Nanobody variants against a CooT family nickel-binding protein

Target, a CooT family nickel-binding protein from a Candidatus Bathyarchaeota archaeon: MCLLKVYVDNPKTGERKLIADNVALIAIDGGNIRILNVEAEEKTLQNMRLTLIDALNSTVILEHSRIV

Starting nanobody and first reference, numbered sequentially along the chain: QVQLVESGGGSVQAGGSLRLSCAASGQTDSILTMGWFRQAPGKEREGVAALNLDDGSTYYADSVKGRFTVSLDNAKNTVYLQMNSLKPEDTALYYCAAGDVPYIGSLSASDYDYWGQGTQVTVSA

Predicted starting complex, target first:
Amino acid sequence: MCLLKVYVDNPKTGERKLIADNVALIAIDGGNIRILNVEAEEKTLQNMRLTLIDALNSTVILEHSRIV
Amino acid sequence: QVQLVESGGGSVQAGGSLRLSCAASGQTDSILTMGWFRQAPGKEREGVAALNLDDGSTYYADSVKGRFTVSLDNAKNTVYLQMNSLKPEDTALYYCAAGDVPYIGSLSASDYDYWGQGTQVTVSA
Repeated sequence: MCLLKVYVDNPKTGERKLIADNVALIAIDGGNIRILNVEAEEKTLQNMRLTLIDALNSTVILEHSRIV
Repeated sequence: QVQLVESGGGSVQAGGSLRLSCAASGQTDSILTMGWFRQAPGKEREGVAALNLDDGSTYYADSVKGRFTVSLDNAKNTVYLQMNSLKPEDTALYYCAAGDVPYIGSLSASDYDYWGQGTQVTVSA
């Protein structure tokens, strides 16, 4: 069973931070992203966008949306 | 890279008020959320209040709703926790925390990267 790992990229430093694993659901709503793992733990992030889905590695990358 | 210093703790009788301060210094432009936590003796650390620095939204634990207010002074890089109608069960070591991921309403300690050393609040009956 392949569950997702969710990372956030820091565009200033280039660092990638793991914020959740065993993720079963990612919901995107107007720039807010809800992340739910298999233990029903939920995290909601503001002003994020999804930049990458790597299905082979079960990986999702998020980054903070640009403010123009 | 970020230092947090809490102040404003002390002793007060039940029904009283205190205002805690958390001054942030260092590379503070990466901070997107701040929170207040507390730990009473023999208990686990619990989240009290959270502030999203992007939109100013706030979130509170049910045990403190209506009594505690978090606010921000951008000019001083300082977050405050105004504690009103204090009860003996509010007695704890209070910590300020900060993170660089823009969580909404997180009262989970694992979501925060930087921590202060804490300030003691004691509420006598």

All structures and outcomes here are computed, not measured, so real binding may differ.

1. What happens when the nanobody takes D55L in CDR2 and V101D in CDR3? Result: Predicted binding is reduced, and the reference stays. D55 hydrogen-bonds to target Q46, while V101 rests against target K17 and L45. The variant cannot be placed reliably. Leucine cannot supply that side-chain hydrogen bond, and aspartate brings charge to a largely nonpolar contact, so either mutation could be responsible.

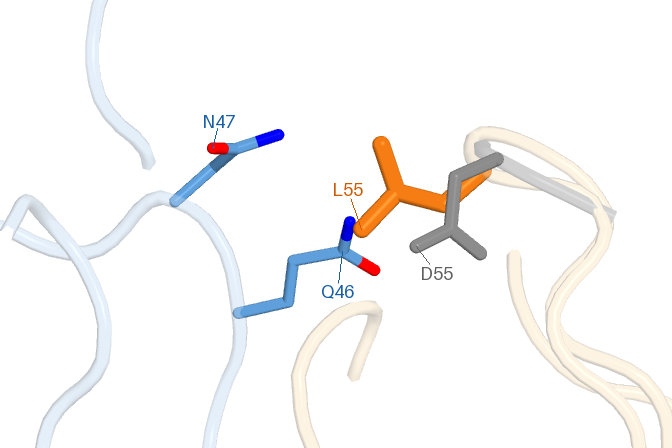
D55L overlaid on the reference pose near target Q46 and N47, with the old side chain gray, the new one orange and target residues blue. These views use one predicted model apiece and draw its polar contacts as dashes; the text counts only contacts that most of the models share.

2. How do V101I and I104V, both in CDR3, compare with the reference? Result: Predicted binding is essentially unchanged, and neither is kept. The larger I101 adds target V8 and I19 to its contacts with K17 and L45. The smaller V104 retains the backbone hydrogen bond to target T44 and contact with Q46, but loses L45. Gain and loss may cancel, or both may be minor.

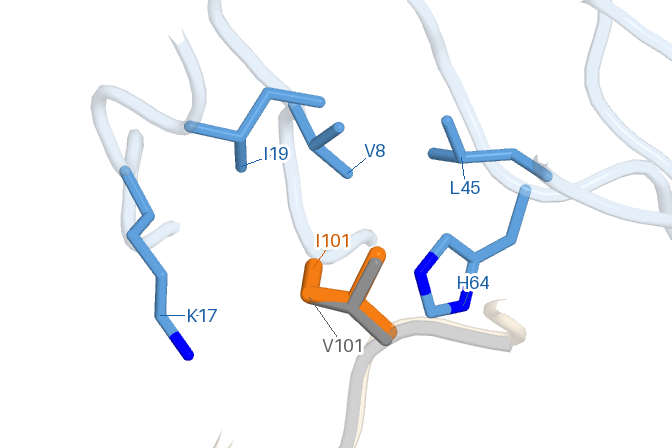
V101I beside target V8, K17, I19 and L45.

3. What does Y103I do in CDR3? Result: The variant ranks worse and is dropped. Y103 lies against target K43 and L45, whereas with isoleucine the model finds no dependable binding arrangement. A broad aromatic ring probably covers the lysine's hydrocarbon stem and the neighboring leucine better than a short, branched side chain can.

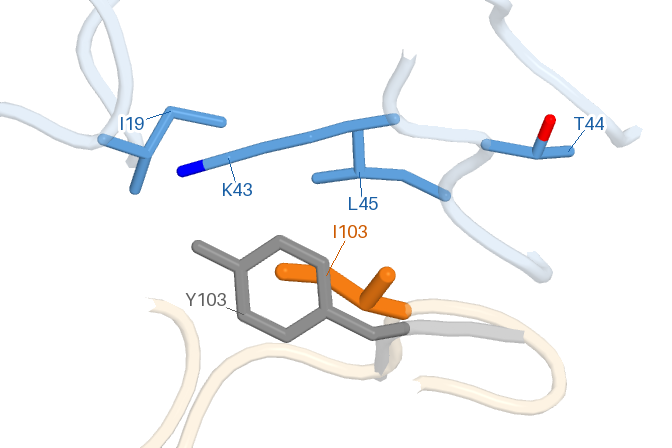
Y103I beside target I19, K43 and L45.

4. Does D29E in CDR1 make a difference? Result: It scores about level with the reference, which is retained. Aspartate and glutamate both only graze target K12. The mutation preserves the negative charge, and its extra length produces no firmer contact.

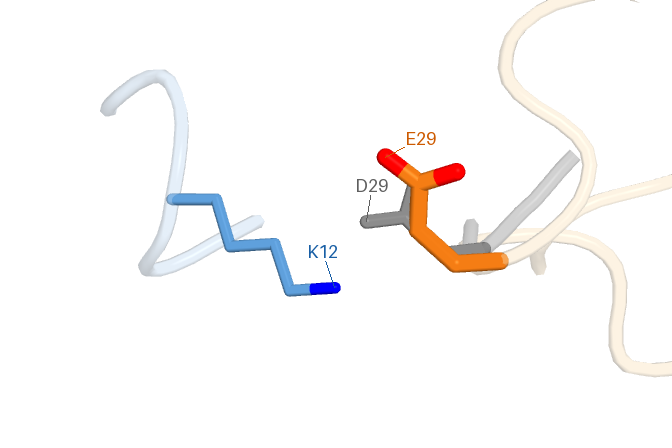
D29E near target K12.

5. How does D29Y in CDR1 fare together with D113Q in CDR3? Result: The variant scores below the reference and is discarded. In the reference, D29 brushes target K12 and D113 forms a salt bridge with target K17. The variant's position on the target is uncertain. Both mutations remove a negative charge near a lysine. Losing the salt bridge is a plausible cause, but the effects are not separated.

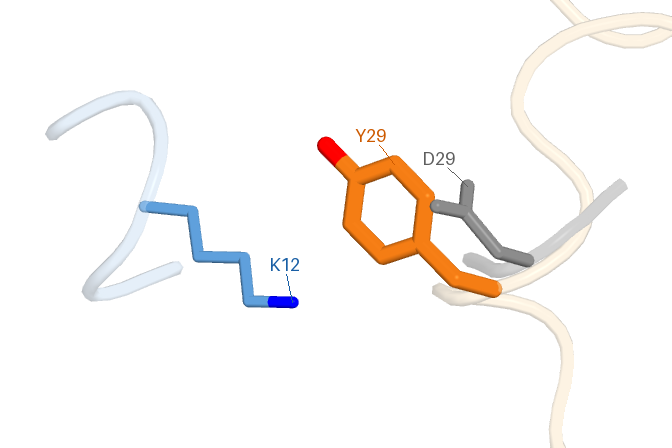
D29Y near target K12.

6. What follows from pairing T33L in CDR1 with S108R in CDR3? Result: Predicted binding is improved, and this variant becomes the reference. Neither threonine nor leucine at 33 makes a consistent target contact. S108 makes none either, but R108 just reaches target E42 and K43, while nanobody P102 loses contact with target H64. Arginine might benefit from the nearby glutamate, and leucine might settle the loops, but neither can be credited alone.

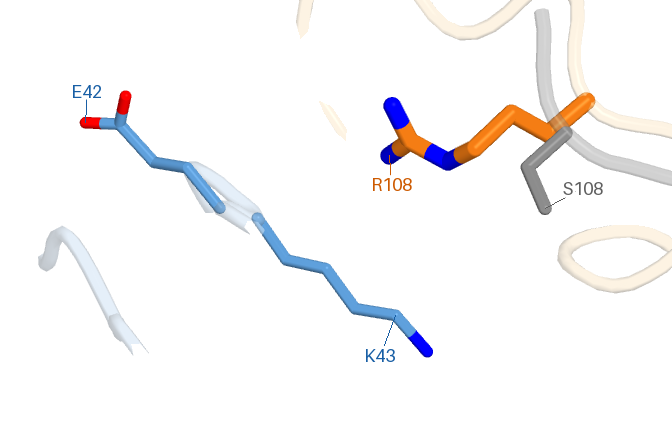
S108R near target E42 and K43.

7. What is the effect of P102R in CDR3? Result: The modelled interface deteriorates sharply, so proline stays. P102 sits against target Q46 and M48, and its backbone hydrogen-bonds to that of Q46. With arginine, no reliable pose emerges. Proline's compact ring probably both fits this spot and holds the loop in shape for backbone pairing, which a long, flexible, charged residue would do poorly.

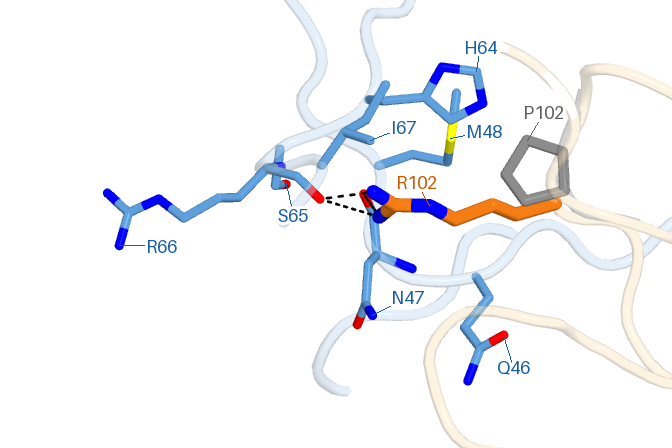
P102R among target Q46, M48, H64 and R66.

8. Where does Y103L in CDR3 rank? Result: It ranks far worse than the reference and is set aside. Tyrosine rests on target K43 and L45, while the leucine variant cannot be positioned with confidence. Taken with Y103I, this suggests that hydrophobicity alone is insufficient and that tyrosine's size or flat shape matters.

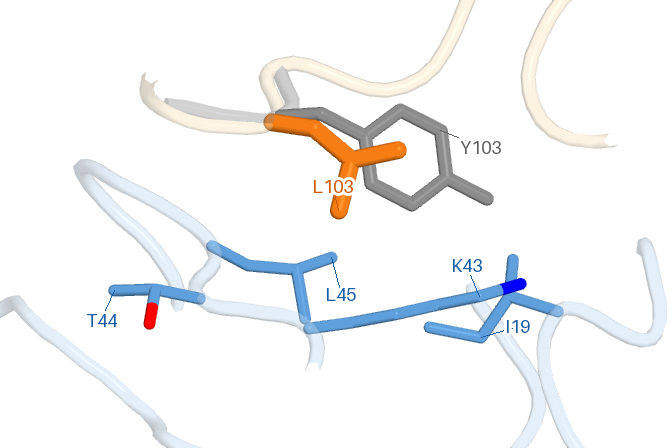
Y103L beside target I19, K43 and L45.

9. How does the design respond to D54E in CDR2? Result: Predicted binding is about the same, and D54 remains. Both acids hydrogen-bond to target N47 and H64. Glutamate also lies more closely against them, and nanobody R108 settles against target K43. Either carboxylate appears to satisfy these polar partners, with the added contact bringing no clear benefit.

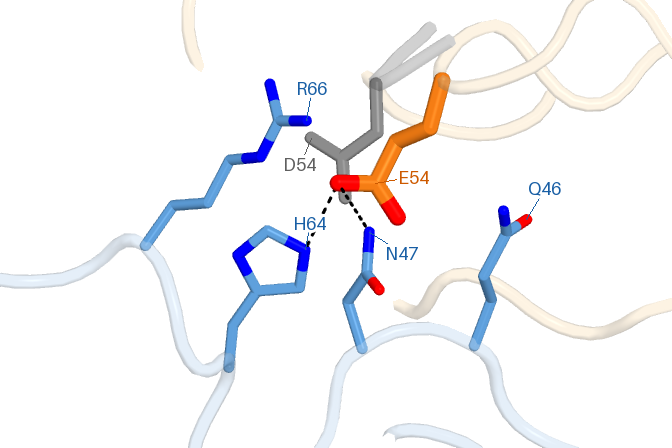
D54E beside target N47 and H64.

10. What does L32Q in CDR1 do to the ranking? Result: The variant ranks worse, and leucine is retained. L32 leans on target H64, which glutamine only skims. The nanobody also loses D54's hydrogen bond to H64 and D100's salt bridge with target K17. A nonpolar side chain against the histidine ring may help to seat the neighboring loops.

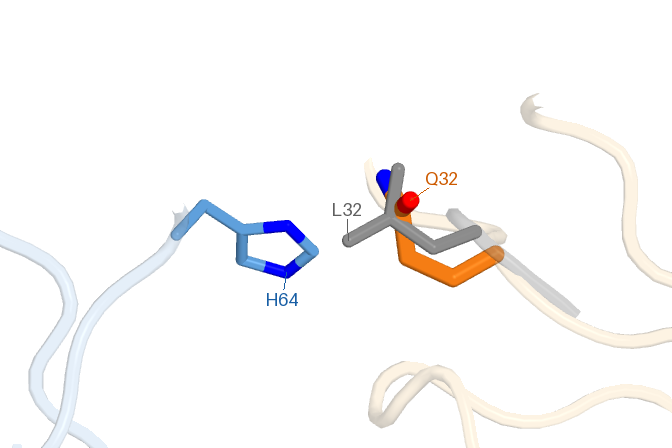
L32Q beside target H64.

11. How does P102Y in CDR3 compare? Result: Predicted binding is reduced, so the reference stands. Proline's backbone hydrogen bond to target Q46 and its contact with M48 disappear, leaving tyrosine in glancing contact with target T44, L45 and Q46. Nanobody R108 gains a hydrogen bond to the target's E42 backbone, but D54, D100 and I104 lose their links to target H64, K17 and L45, respectively. As with arginine, a larger residue seems to disturb the loop's fit.

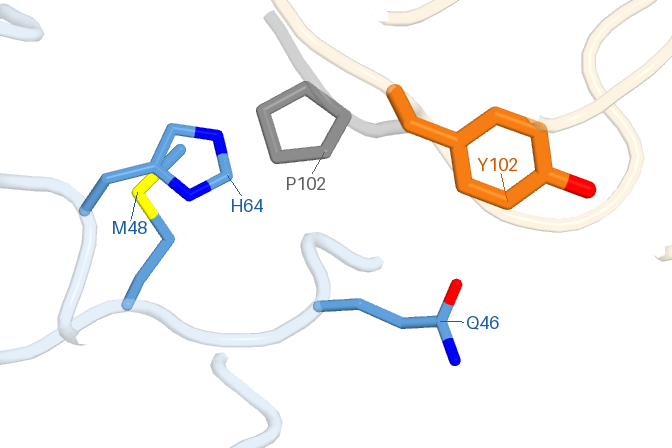
P102Y near target Q46, M48 and H64.

12. What happens when Y103I is combined with the reversion R108S, both in CDR3? Result: The variant scores below the reference and is not adopted. I103 still touches target K43 and L45, as tyrosine does, but S108 gives up arginine's light contact with target E42 and K43. Nanobody P102 regains target H64, while I104 loses L45. Because Y103I is unfavorable alone in variant 3, this outcome does not establish the value of R108.

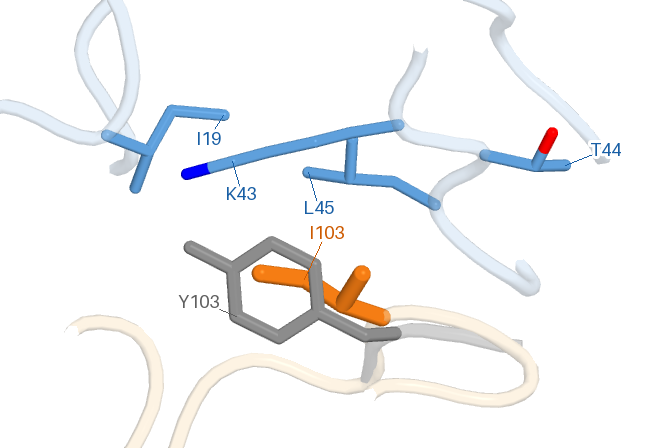
Y103I beside target I19, K43 and L45.

13. Does V101L in CDR3 shift the outcome? Result: Predicted binding is essentially unchanged, and valine stays. In this reference V101 contacts target K17 and I19, whereas leucine meets V8 and L45. Nanobody D55 draws closer to target Q46, but the D100 salt bridge to target K17 and the I104 contact with L45 are lost. This patch seems to accept several aliphatic shapes.

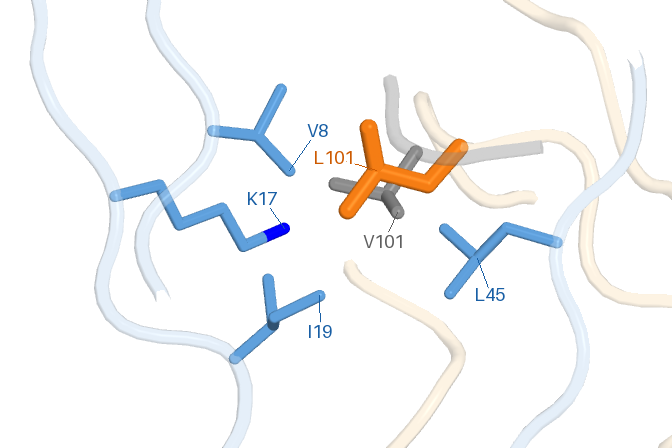
V101L among target V8, K17, I19 and L45.

14. How do D55S in CDR2 and D113W in CDR3 perform together? Result: The variant scores far below the reference and is dropped. D55 hydrogen-bonds to target Q46 and D113 pairs with the charge of target K17, but the variant has no trustworthy pose. Serine may be too short to reach its partner, and bulky tryptophan cannot form a salt bridge. Their individual contributions are unknown.

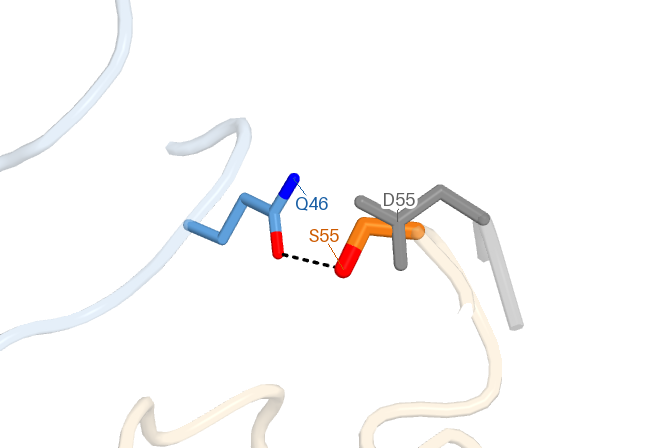
D55S near target Q46.

15. What comes of S30L in CDR1? Result: The modelled interface improves, and L30 joins the reference. Serine only brushes target N10, while leucine rests against K12 and T13 in a target loop. Those polar residues also offer nonpolar surface, in the lysine stem and the threonine methyl group, and covering it probably explains the gain.

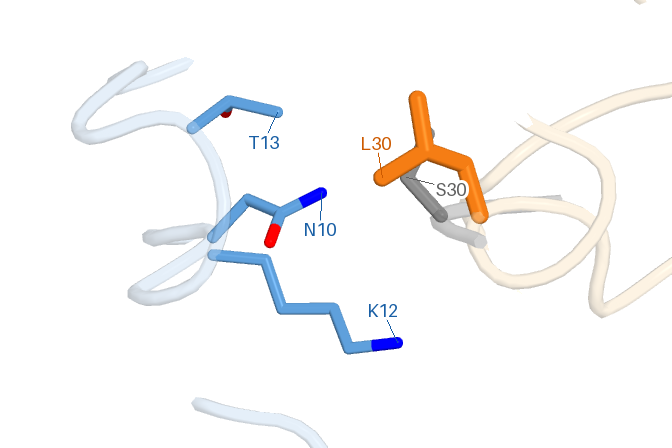
S30L beside target N10, K12 and T13.

16. What is the outcome of L53V in CDR2? Result: This variant ranks better and becomes the reference. Neither leucine nor valine makes a lasting contact with the target, so contacts do not explain the gain. An indirect effect on the shape of CDR2 is possible.

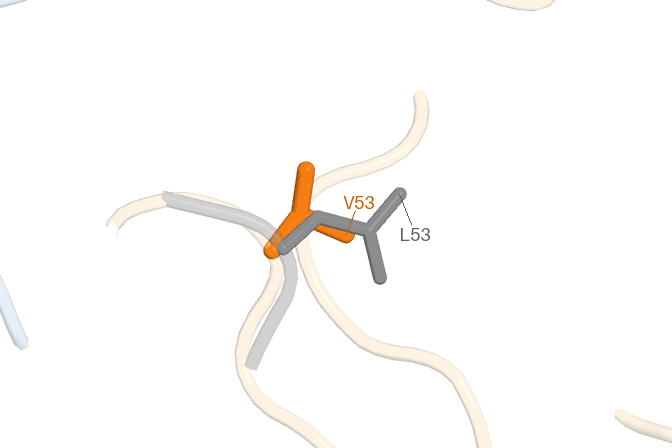
L53V, with no target residue close enough to be drawn.

17. How does I104Y in CDR3 fare? Result: Predicted binding is greatly reduced, and isoleucine stays. Tyrosine preserves the backbone hydrogen bond to target T44 and the contacts with T44 and Q46, but loses L45. V104 also loses L45 in variant 2, alongside V101I, without a penalty, so that loss seems an incomplete explanation. The bulky ring may fit poorly against this strand.

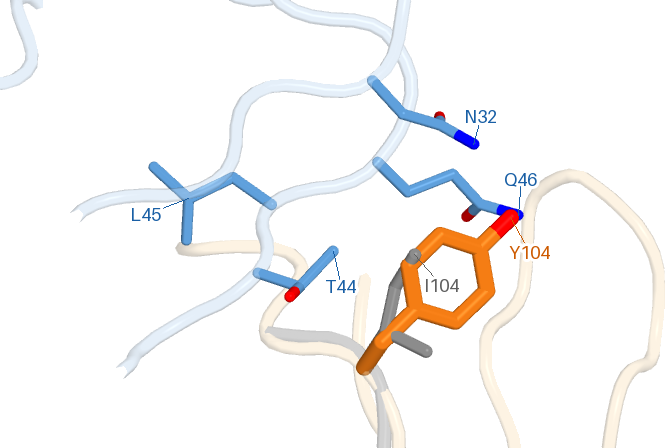
I104Y beside target N32, T44, L45 and Q46.

The best design overall is variant 16, carrying S30L, T33L, L53V and S108R. It ranks far better than the starting nanobody, and its predicted interface is moderately confident.

Final sequence: QVQLVESGGGSVQAGGSLRLSCAASGQTDLILLMGWFRQAPGKEREGVAALNVDDGSTYYADSVKGRFTVSLDNAKNTVYLQMNSLKPEDTALYYCAAGDVPYIGSLRASDYDYWGQGTQVTVSA

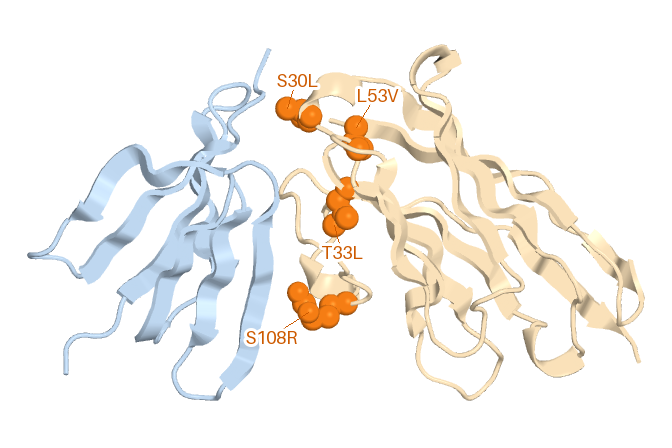
The whole final complex, with the target pale blue, the nanobody pale orange and side chains that differ from the start as orange spheres.

The predictions favor a binder whose CDR3 lies along the target strand from K43 to Q46, with backbone hydrogen bonds from nanobody P102 to target Q46 and from I104 to target T44. The preferred side chains are proline at 102, tyrosine at 103 against target I19, K43 and L45, and a modest aliphatic residue at 104. Nanobody position 101, near target V8 and K17, accepts valine, leucine or, in the pair tested, isoleucine.

Around this core, the predictions favor leucines at nanobody positions 30 and 32, covering target K12 and T13 and target H64, respectively. Either acid serves at 54 for target N47 and H64. In the final model, nanobody D55 hydrogen-bonds to target Q46, D29 forms a salt bridge with target K12, and D100 and D113 pair with target K17, although D100 also lies near the like charge of target E15. Nanobody V53 and the L33 and R108 pair are favored without a clear contact explanation.

The changes to avoid in the nanobody, by these predictions, are arginine or tyrosine at 102, leucine or isoleucine at 103, tyrosine at 104 and glutamine at 32. Replacing D55 or D113, or placing an acid at 101, also looks risky, though that evidence comes only from paired mutations.